# A helical minibinder for holo-[acyl-carrier-protein] synthase

Our target is holo-[acyl-carrier-protein] synthase from Anaerolineae, an enzyme that activates acyl carrier protein by attaching its phosphopantetheine arm. The site we are looking at spans several helices, a strand and nearby loops, with a nonpolar patch lying between charged regions.

The target sequence: MVLGVGIDIVEIKEIADSIQNEAFLRRVFTHAELKAVERYRNKAEHLAGKFAAKEAFMKAIGAGIQQEVWFTQIEVLSDESGKPHIHASGEAEKRMKETNAAQIHVSISHAGDVAVAVVILDR

The starting binder, 66 residues long: MTKEELKALEKELSRKIKKVLALKKEVAAMSTLDKEKQEEIQSKLDDILVYFMVMRIRTRRLIRAQ

In silico complex, binder last:
């Protein structure tokens, strides 16, 4: 049973510009996320995908920054096959559990200048 | 919000970002602050800075969607 859906689109250039600020980089992305992208030449593209996924997750749970949900509470990492997964912690986890969701599905795609993410909360 | 209101908000967020960056430089130059207080103030300014940066990203997306 689908309990929530979120979609977000972000321009890769916006993230590329923003991550030049060290505070933005370290306050929006977890250490594990930053380490996971070290192997890529196009780090901004991958980080934009993670940013879009975090935004999509906030939309899916119906709670965001105004509800004390923050970006580092929504960790987006890929498994060995390259499939993305979300691990929620803190207030993000609490709000997700209030939806009664048991599974989080995420899909991330890059199309030219943008990153797109879809998050589905499932029972 | 109208497109014009969103553009005004984007400009205001940009002004706030510039002001926070200027404050960070002023605080960094204060020789009267010990290291611990310097780090505490810089951390709080960084929280504010990043909040405004995220809000500006969202505002710019809304402008482009209209």
């Amino acid at each position: 049973m689908v309990l929530g859906v979120g979609i977000d689109i972000v321009e890769i250039k916006e993230i590329a510009d923003s991550i030049q600020n060290e505070a933005f980089l370290r306050r929006v992305f977890t250490h594990a996320e930053l380490k996971a992208v070290e192997r890529y030449r196009n780090k901004a593209e991958h980080l934009a995908g993670k940013f879009a996924a975090k935004e999509a997750f906030m939309k899916a749970i119906g709670a965001g920054i105004q509800q004390e949900v923050w970006f580092t509470q929504i960790e987006v990492l890929s498994d060995e096959s390259g499939k993305p997964h979300i691990h929620a912690s803190g207030e993000a986890e609490k709000r997700m559990k209030e939806t009664n969701a048991a599974q989080i599905h995420v899909s991330i795609s890059h199309a030219g200048d943008v990153a797109v993410a879809v998050v589905i909360l499932d029972r | 919000m109208t497109k014009e209101e969103l553009k005004a908000l984007e400009k205001e967020l940009s002004r706030k970002i510039k002001k926070v960056l200027a404050l960070k430089k002023e605080v960094a130059a204060m020789s009267t602050l010990d290291k611990e207080k310097q780090e505490e103030i810089q951390s709080k300014l960084d929280d504010i800075l990043v909040y405004f940066m995220v809000m500006r990203i969202r505002t710019r997306r809304l402008i482009r969607a209209q």

Every structure you will see is a prediction, and every change in binding is computed rather than measured at the bench.

The binder meets the site with its second helix. At one end, its Ser43, Asp46 and Asp47 gather around the target's Arg27. In the middle, its Val50, Tyr51, Met53, Val54 and Ile57 cover a surface that includes the target's Phe24, Phe51, Ile65, Trp70 and Phe71. At the other end, its Arg58, Arg60, Arg61 and Arg64 face the target's Glu55, Glu14, Asp8 and Glu11, respectively. We compare each variant with the parent, meaning the best design up to that point.

## Position 61 and the target's strand

We begin with R61T, and predicted binding is improved. The binder's Arg61 forms a salt bridge with the target's Asp8 and a hydrogen bond to the backbone of Ile9, but it also lies near the positive charge of Lys59. Threonine gives all this up and only grazes Ile9 and Val10. Perhaps placing arginine's broad charged group beside Lys59 costs more than its bonds repay. This variant becomes the parent.

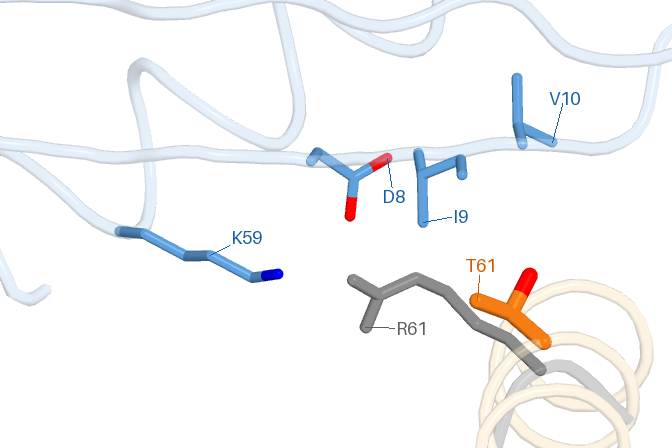
R61T beside the target's Asp8, Ile9, Val10 and Lys59, with the old side chain in gray, the new one in orange and target residues in blue. The close-ups each come from a single predicted structure, whose polar contacts are dashed; the description keeps to bonds found in a majority of the models.

Now take S43D, M55E and T61K together. Computed binding goes down sharply. The binder's Asp43 trades serine's side-chain hydrogen bond to the target's Arg27 for a salt bridge, and its Lys61 pairs with the target's Asp8 and Glu55. However, position 55 of the binder loses its light touch on the target's Ile65, and the binder's Val50 comes away from Trp70. New salt bridges do not guarantee a better design, though we cannot yet say which mutation does the harm. We keep the parent.

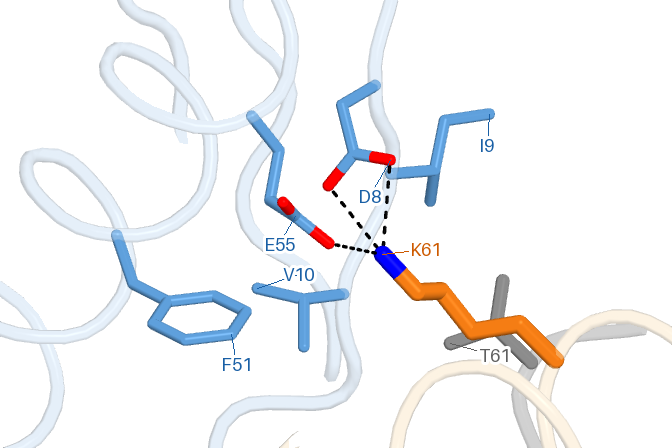
T61K with the target's Asp8, Ile9, Val10, Phe51 and Glu55.

## The charged contacts and the outer surface

With D46A, R58K and R64Y, predicted binding is greatly reduced, and the variant is dropped. In the parent, the binder's Asp46 rests against the target's Ala23, its Arg58 pairs with Glu55, and its Arg64 lies along Glu11 in a salt bridge. The variant has no reliable placement on the target, so there are no new contacts to read. Lysine has less reach than arginine and tyrosine has no charge, so weaker pairing with the glutamates is one possible cause.

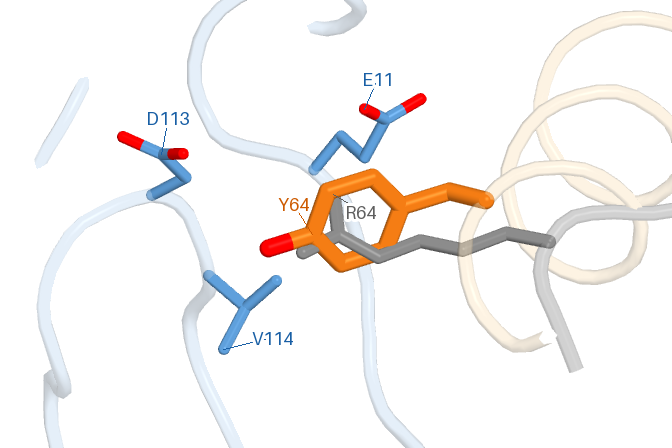
R64Y near the target's Glu11, Asp113 and Val114.

The single mutation S31D leaves predicted binding essentially unchanged. This position is in the binder's loop, where neither serine nor aspartate holds a contact with the target. The binder's Val54 picks up packing on the target's Phe51, without an evident benefit, and the parent stays.

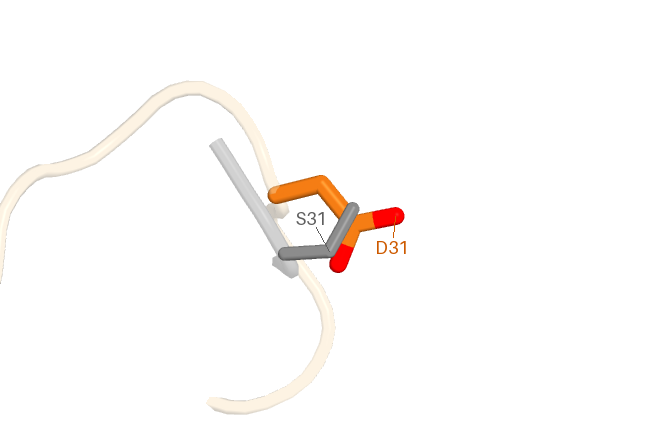
S31D, with no target residue close enough to be drawn.

For S43D, D46Y and D47T, computed binding goes a long way down, and again the complex cannot be modelled with confidence. In the parent, the binder's Ser43 hydrogen-bonds to the target's Arg27, its Asp47 forms a salt bridge with that arginine, and its Asp46 sits against Ala23. The variant removes both existing aspartates and puts a bulky ring in place of one. An acid at 43 apparently cannot make up for that, so we leave this variant behind.

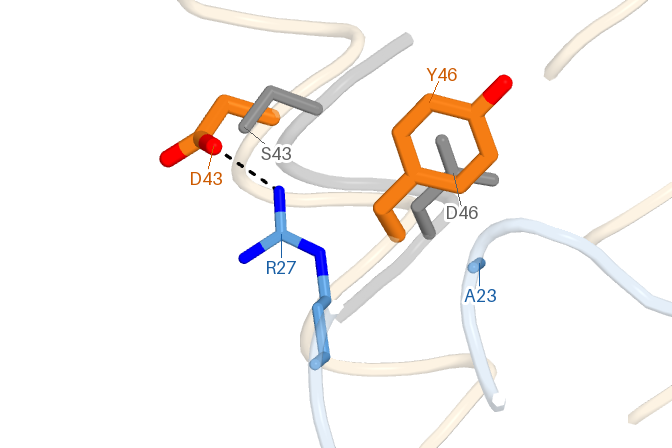
D46Y and S43D beside the target's Ala23 and Arg27.

Next is K19E, and predicted binding is reduced. The position lies on the binder's first helix and has no lasting contact with the target before or after. The only gain is the binder's Val54 settling on the target's Phe51, so the contacts do not explain the loss. Reversing a charge might affect the binder's fold or its longer-range attraction to the site. Lys19 stays.

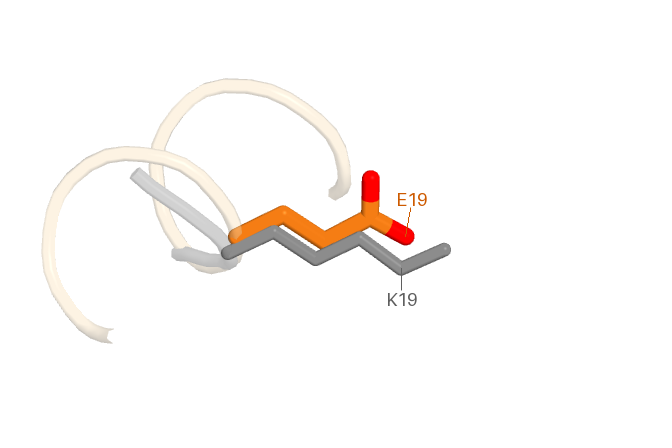
K19E, which has no target residue near enough to show.

What about R58N with R60T? Computed binding falls steeply, and no dependable arrangement of the complex emerges. In the parent, these binder arginines reach the target's Glu55 and Glu14. Asparagine and threonine are short and neutral, so neither can form a salt bridge. That suggests the acidic region needs long, positive partners, though we cannot divide the loss between the mutations. Both arginines are retained.

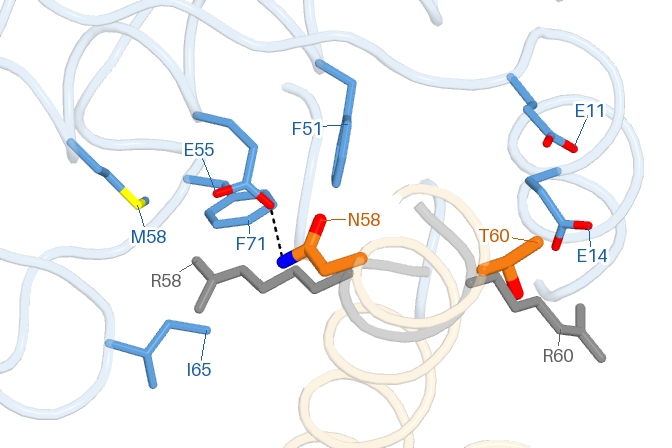
R58N and R60T among target residues including Glu11, Glu14, Glu55 and Ile65.

## Around Arg27 and the nonpolar middle

With S43G, predicted binding is about the same. Glycine loses serine's side-chain hydrogen bond to the target's Arg27 but preserves the one involving the backbone, and the binder's Val54 again gains contact with the target's Phe51. The serine hydroxyl therefore seems to contribute little. The parent is not replaced.

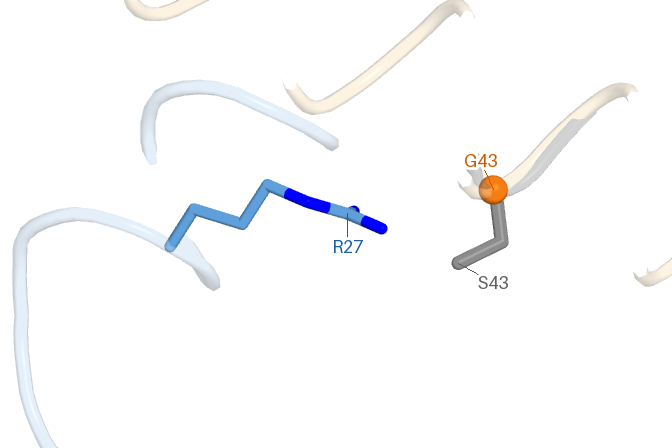
S43G next to the target's Arg27.

Combine L49Y, V50A and R64A, and predicted binding is much reduced. At binder position 49, tyrosine presses against the target's Asn21, which leucine only brushes, while the binder's Met53 loses that contact. The binder's Val50 nestles among the target's Ala23, Phe24, Arg27 and Trp70, but alanine reaches only Arg27. Ala64 lets go of the target's Glu11 altogether. Shrinking these side chains probably costs both nonpolar burial and charge pairing, and the variant is set aside.

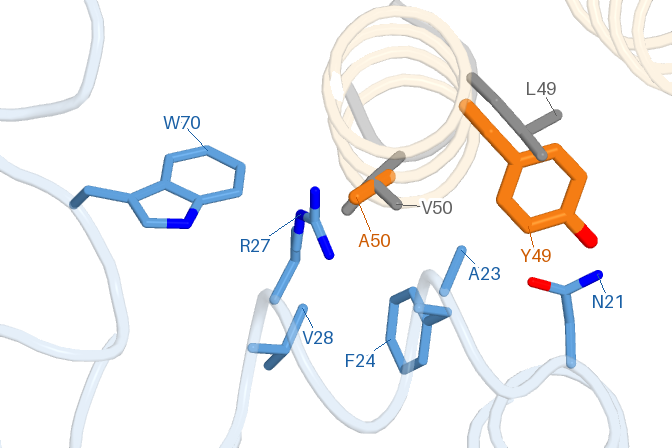
V50A and L49Y with the target's Asn21, Ala23, Phe24, Arg27, Val28 and Trp70.

The pair E39A and S43N leaves computed binding roughly level. Binder position 39 has no settled contact with either side chain. Asn43 hydrogen-bonds to the target's Arg27 much as serine does, and the binder's Asp46 gains a salt bridge to that arginine without a clear payoff. One neutral polar residue seems able to stand in for another at 43. We stay with the parent.

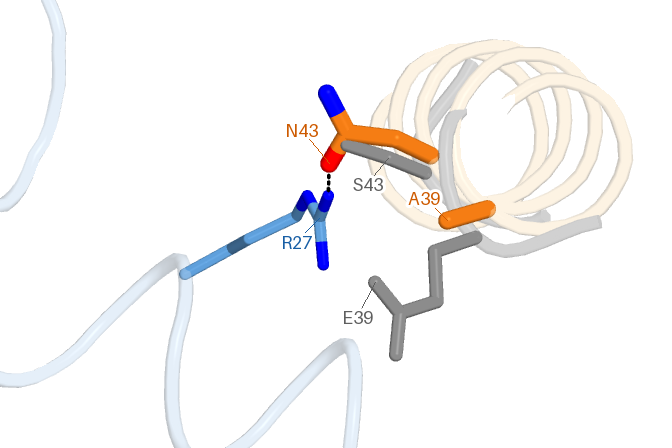
S43N and E39A, shown with the target's Arg27.

Then come L21F, Y51H and R64N, for which computed binding drops heavily. At binder position 21, phenylalanine skims the target's Asn21 just as leucine does. His51, smaller and more polar than tyrosine, no longer lies against the target's Ile65, and the binder's Val50 loses Trp70. Asn64 keeps a hydrogen bond to the target's Glu11, but not arginine's packing or salt bridge. Positions 51 and 64 are the likelier causes, and none of these mutations is kept.

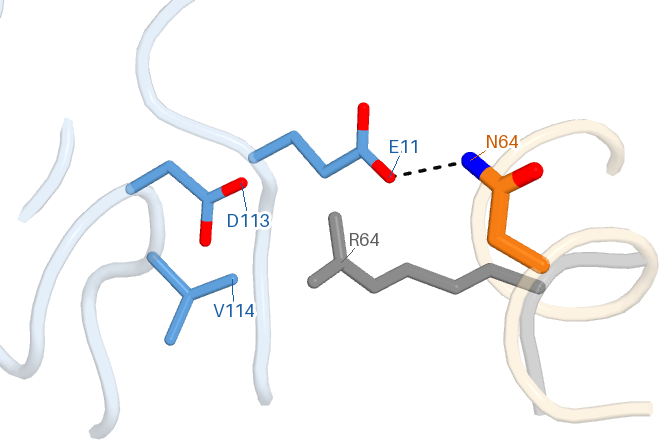
R64N alongside the target's Glu11, Asp113 and Val114.

## The two ends of the contact helix

When V20T is paired with T61K, predicted binding is improved, and we have a new parent. Binder position 20 makes no stable target contact either way. Where Thr61 only grazes the strand, Lys61 packs against the target's Val10 and forms salt bridges with Asp8 and Glu55. The binder's Arg58 also gains packing on the target's Ile65. Lysine may suit this spot because it reaches the acids without the close approach to Lys59 that arginine makes, although V20T could contribute too. Recall that T61K also appears in the variant with S43D and M55E, so its effect has to be read with its companions.

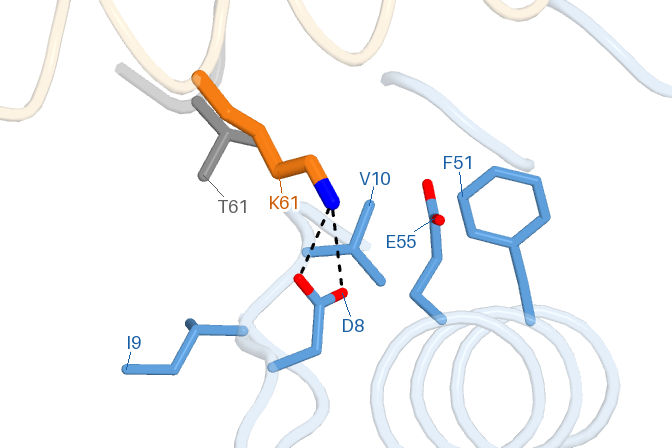
T61K facing the target's Asp8, Ile9, Val10, Phe51 and Glu55.

Add M30N, E36R and S43D, and computed binding goes up, so all three are carried forward. Binder positions 30, in the loop, and 36, early in the second helix, have no persistent target contacts before or after. Asp43 keeps the backbone hydrogen bond to the target's Arg27 and turns serine's side-chain bond into a salt bridge. An extra acid beside that arginine is a plausible explanation, but it is not tested alone.

Notice that this parent holds both Asp43 and Lys61. That makes M55E the main suspect in the earlier variant that shares them, and points to D46Y or D47T in the other variant with S43D, though the backgrounds differ.

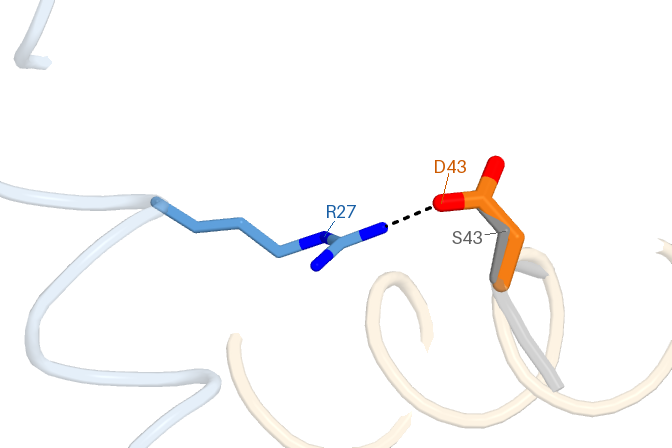
S43D beside the target's Arg27.

## The Phe24 patch and its borders

With V50A and I57M, predicted binding is reduced. The binder's Met57 keeps isoleucine's contacts with the target's Glu14, Phe24 and Phe51, and adds Ile15. Ala50 again loses Ala23, Phe24 and Trp70. Its neighbors partly fill in, with the binder's Leu49 meeting the target's Ala23 and its Val54 meeting Phe24 and Trp70, while its Asp46 stops packing on Arg27. Both variants with Ala50 lose ground, which suggests that valine's branched side chain is hard to spare. The parent stands.

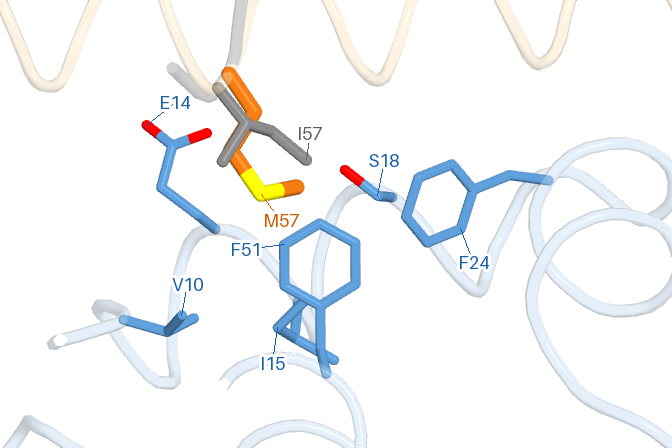
I57M among the target's Val10, Glu14, Ile15, Ser18, Phe24 and Phe51.

Computed binding goes down with Y51E and R64K, and we keep neither. The binder's Glu51 exchanges tyrosine's packing on the target's Ile65 for a hydrogen bond to Gln67. Lys64 holds on to the target's Glu11 but misses Glu14, which arginine also reaches in this parent. The binder's Val50 and Arg58 lose their packing on the target's Trp70 and Ile65, respectively. Both replacements of Tyr51 coincide with that loss at Trp70, so the ring may help seat the helix.

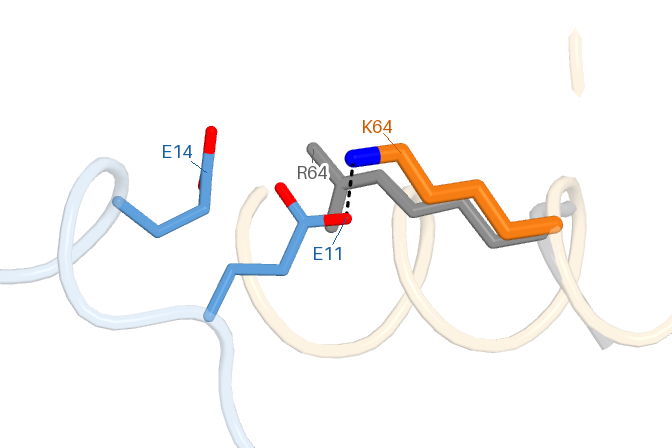
R64K with the target's Glu11 and Glu14.

For D43R with L49R, predicted binding is strongly reduced, and the parent remains. The binder's Arg43 retains the backbone hydrogen bond to the target's Arg27, but its salt bridge disappears, as does the one from the binder's Asp46. Arg49 gains a hydrogen bond to the target's Asn21, which leucine only grazes, and the binder's Arg58 slips off Ile65. Repulsion from positive charge added near Arg27 is a reasonable inference, though the mutations are not separated.

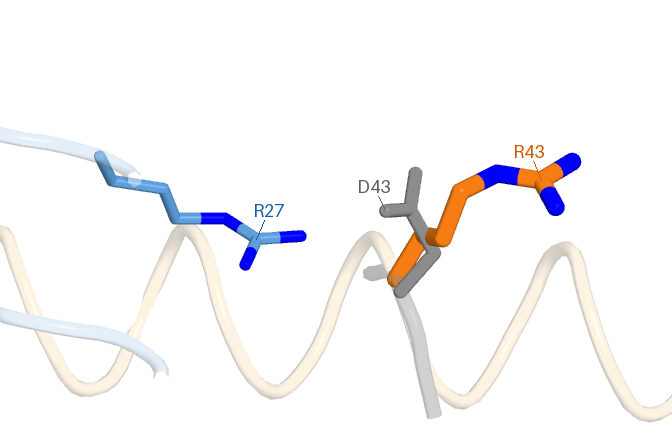
D43R next to the target's Arg27.

## What this target wants

The best design overall carries V20T, M30N, E36R, S43D and R61K relative to the start. Its predicted binding is greatly improved, and its interface is modelled with confidence.

Its sequence: MTKEELKALEKELSRKIKKTLALKKEVAANSTLDKRKQEEIQDKLDDILVYFMVMRIRTRKLIRAQ

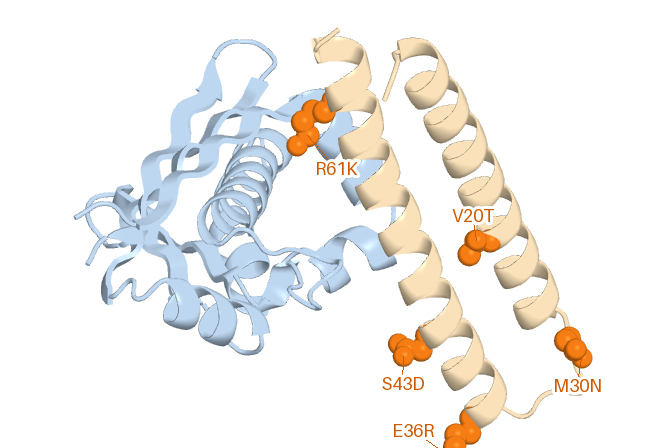
The whole final complex, with the target in pale blue, the binder in pale orange and the side chains that differ from the start as orange spheres.

The predictions favor a helix that is acidic at one end of the site, nonpolar in the middle and basic at the other. Around the target's Arg27, they favor aspartates at binder positions 43, 46 and 47, although small neutral residues at 43 are tolerated.

In the middle, the favored design keeps Val50 against the target's Phe24 and Trp70, and the ring of Tyr51 on Ile65. Its Met53 and Ile57 also cover Phe24, and its Val54 meets Phe71. Positions 53 and 54 are never varied, so their importance rests on contacts alone.

Toward the target's acids, the predictions favor long, positive side chains: Arg58 for Glu55, Arg60 for Glu14, Lys61 for Asp8 and Glu55, and Arg64 for Glu11 and Glu14.

Much of the evidence comes from combined mutations. With that caution, the things to avoid in the binder are positive charge near the target's Arg27, alanine at 50, histidine or glutamate at 51, an acid at 19 or 55, shorter or neutral replacements for Arg58, Arg60 and Arg64, and arginine at 61, where it comes close to the target's Lys59.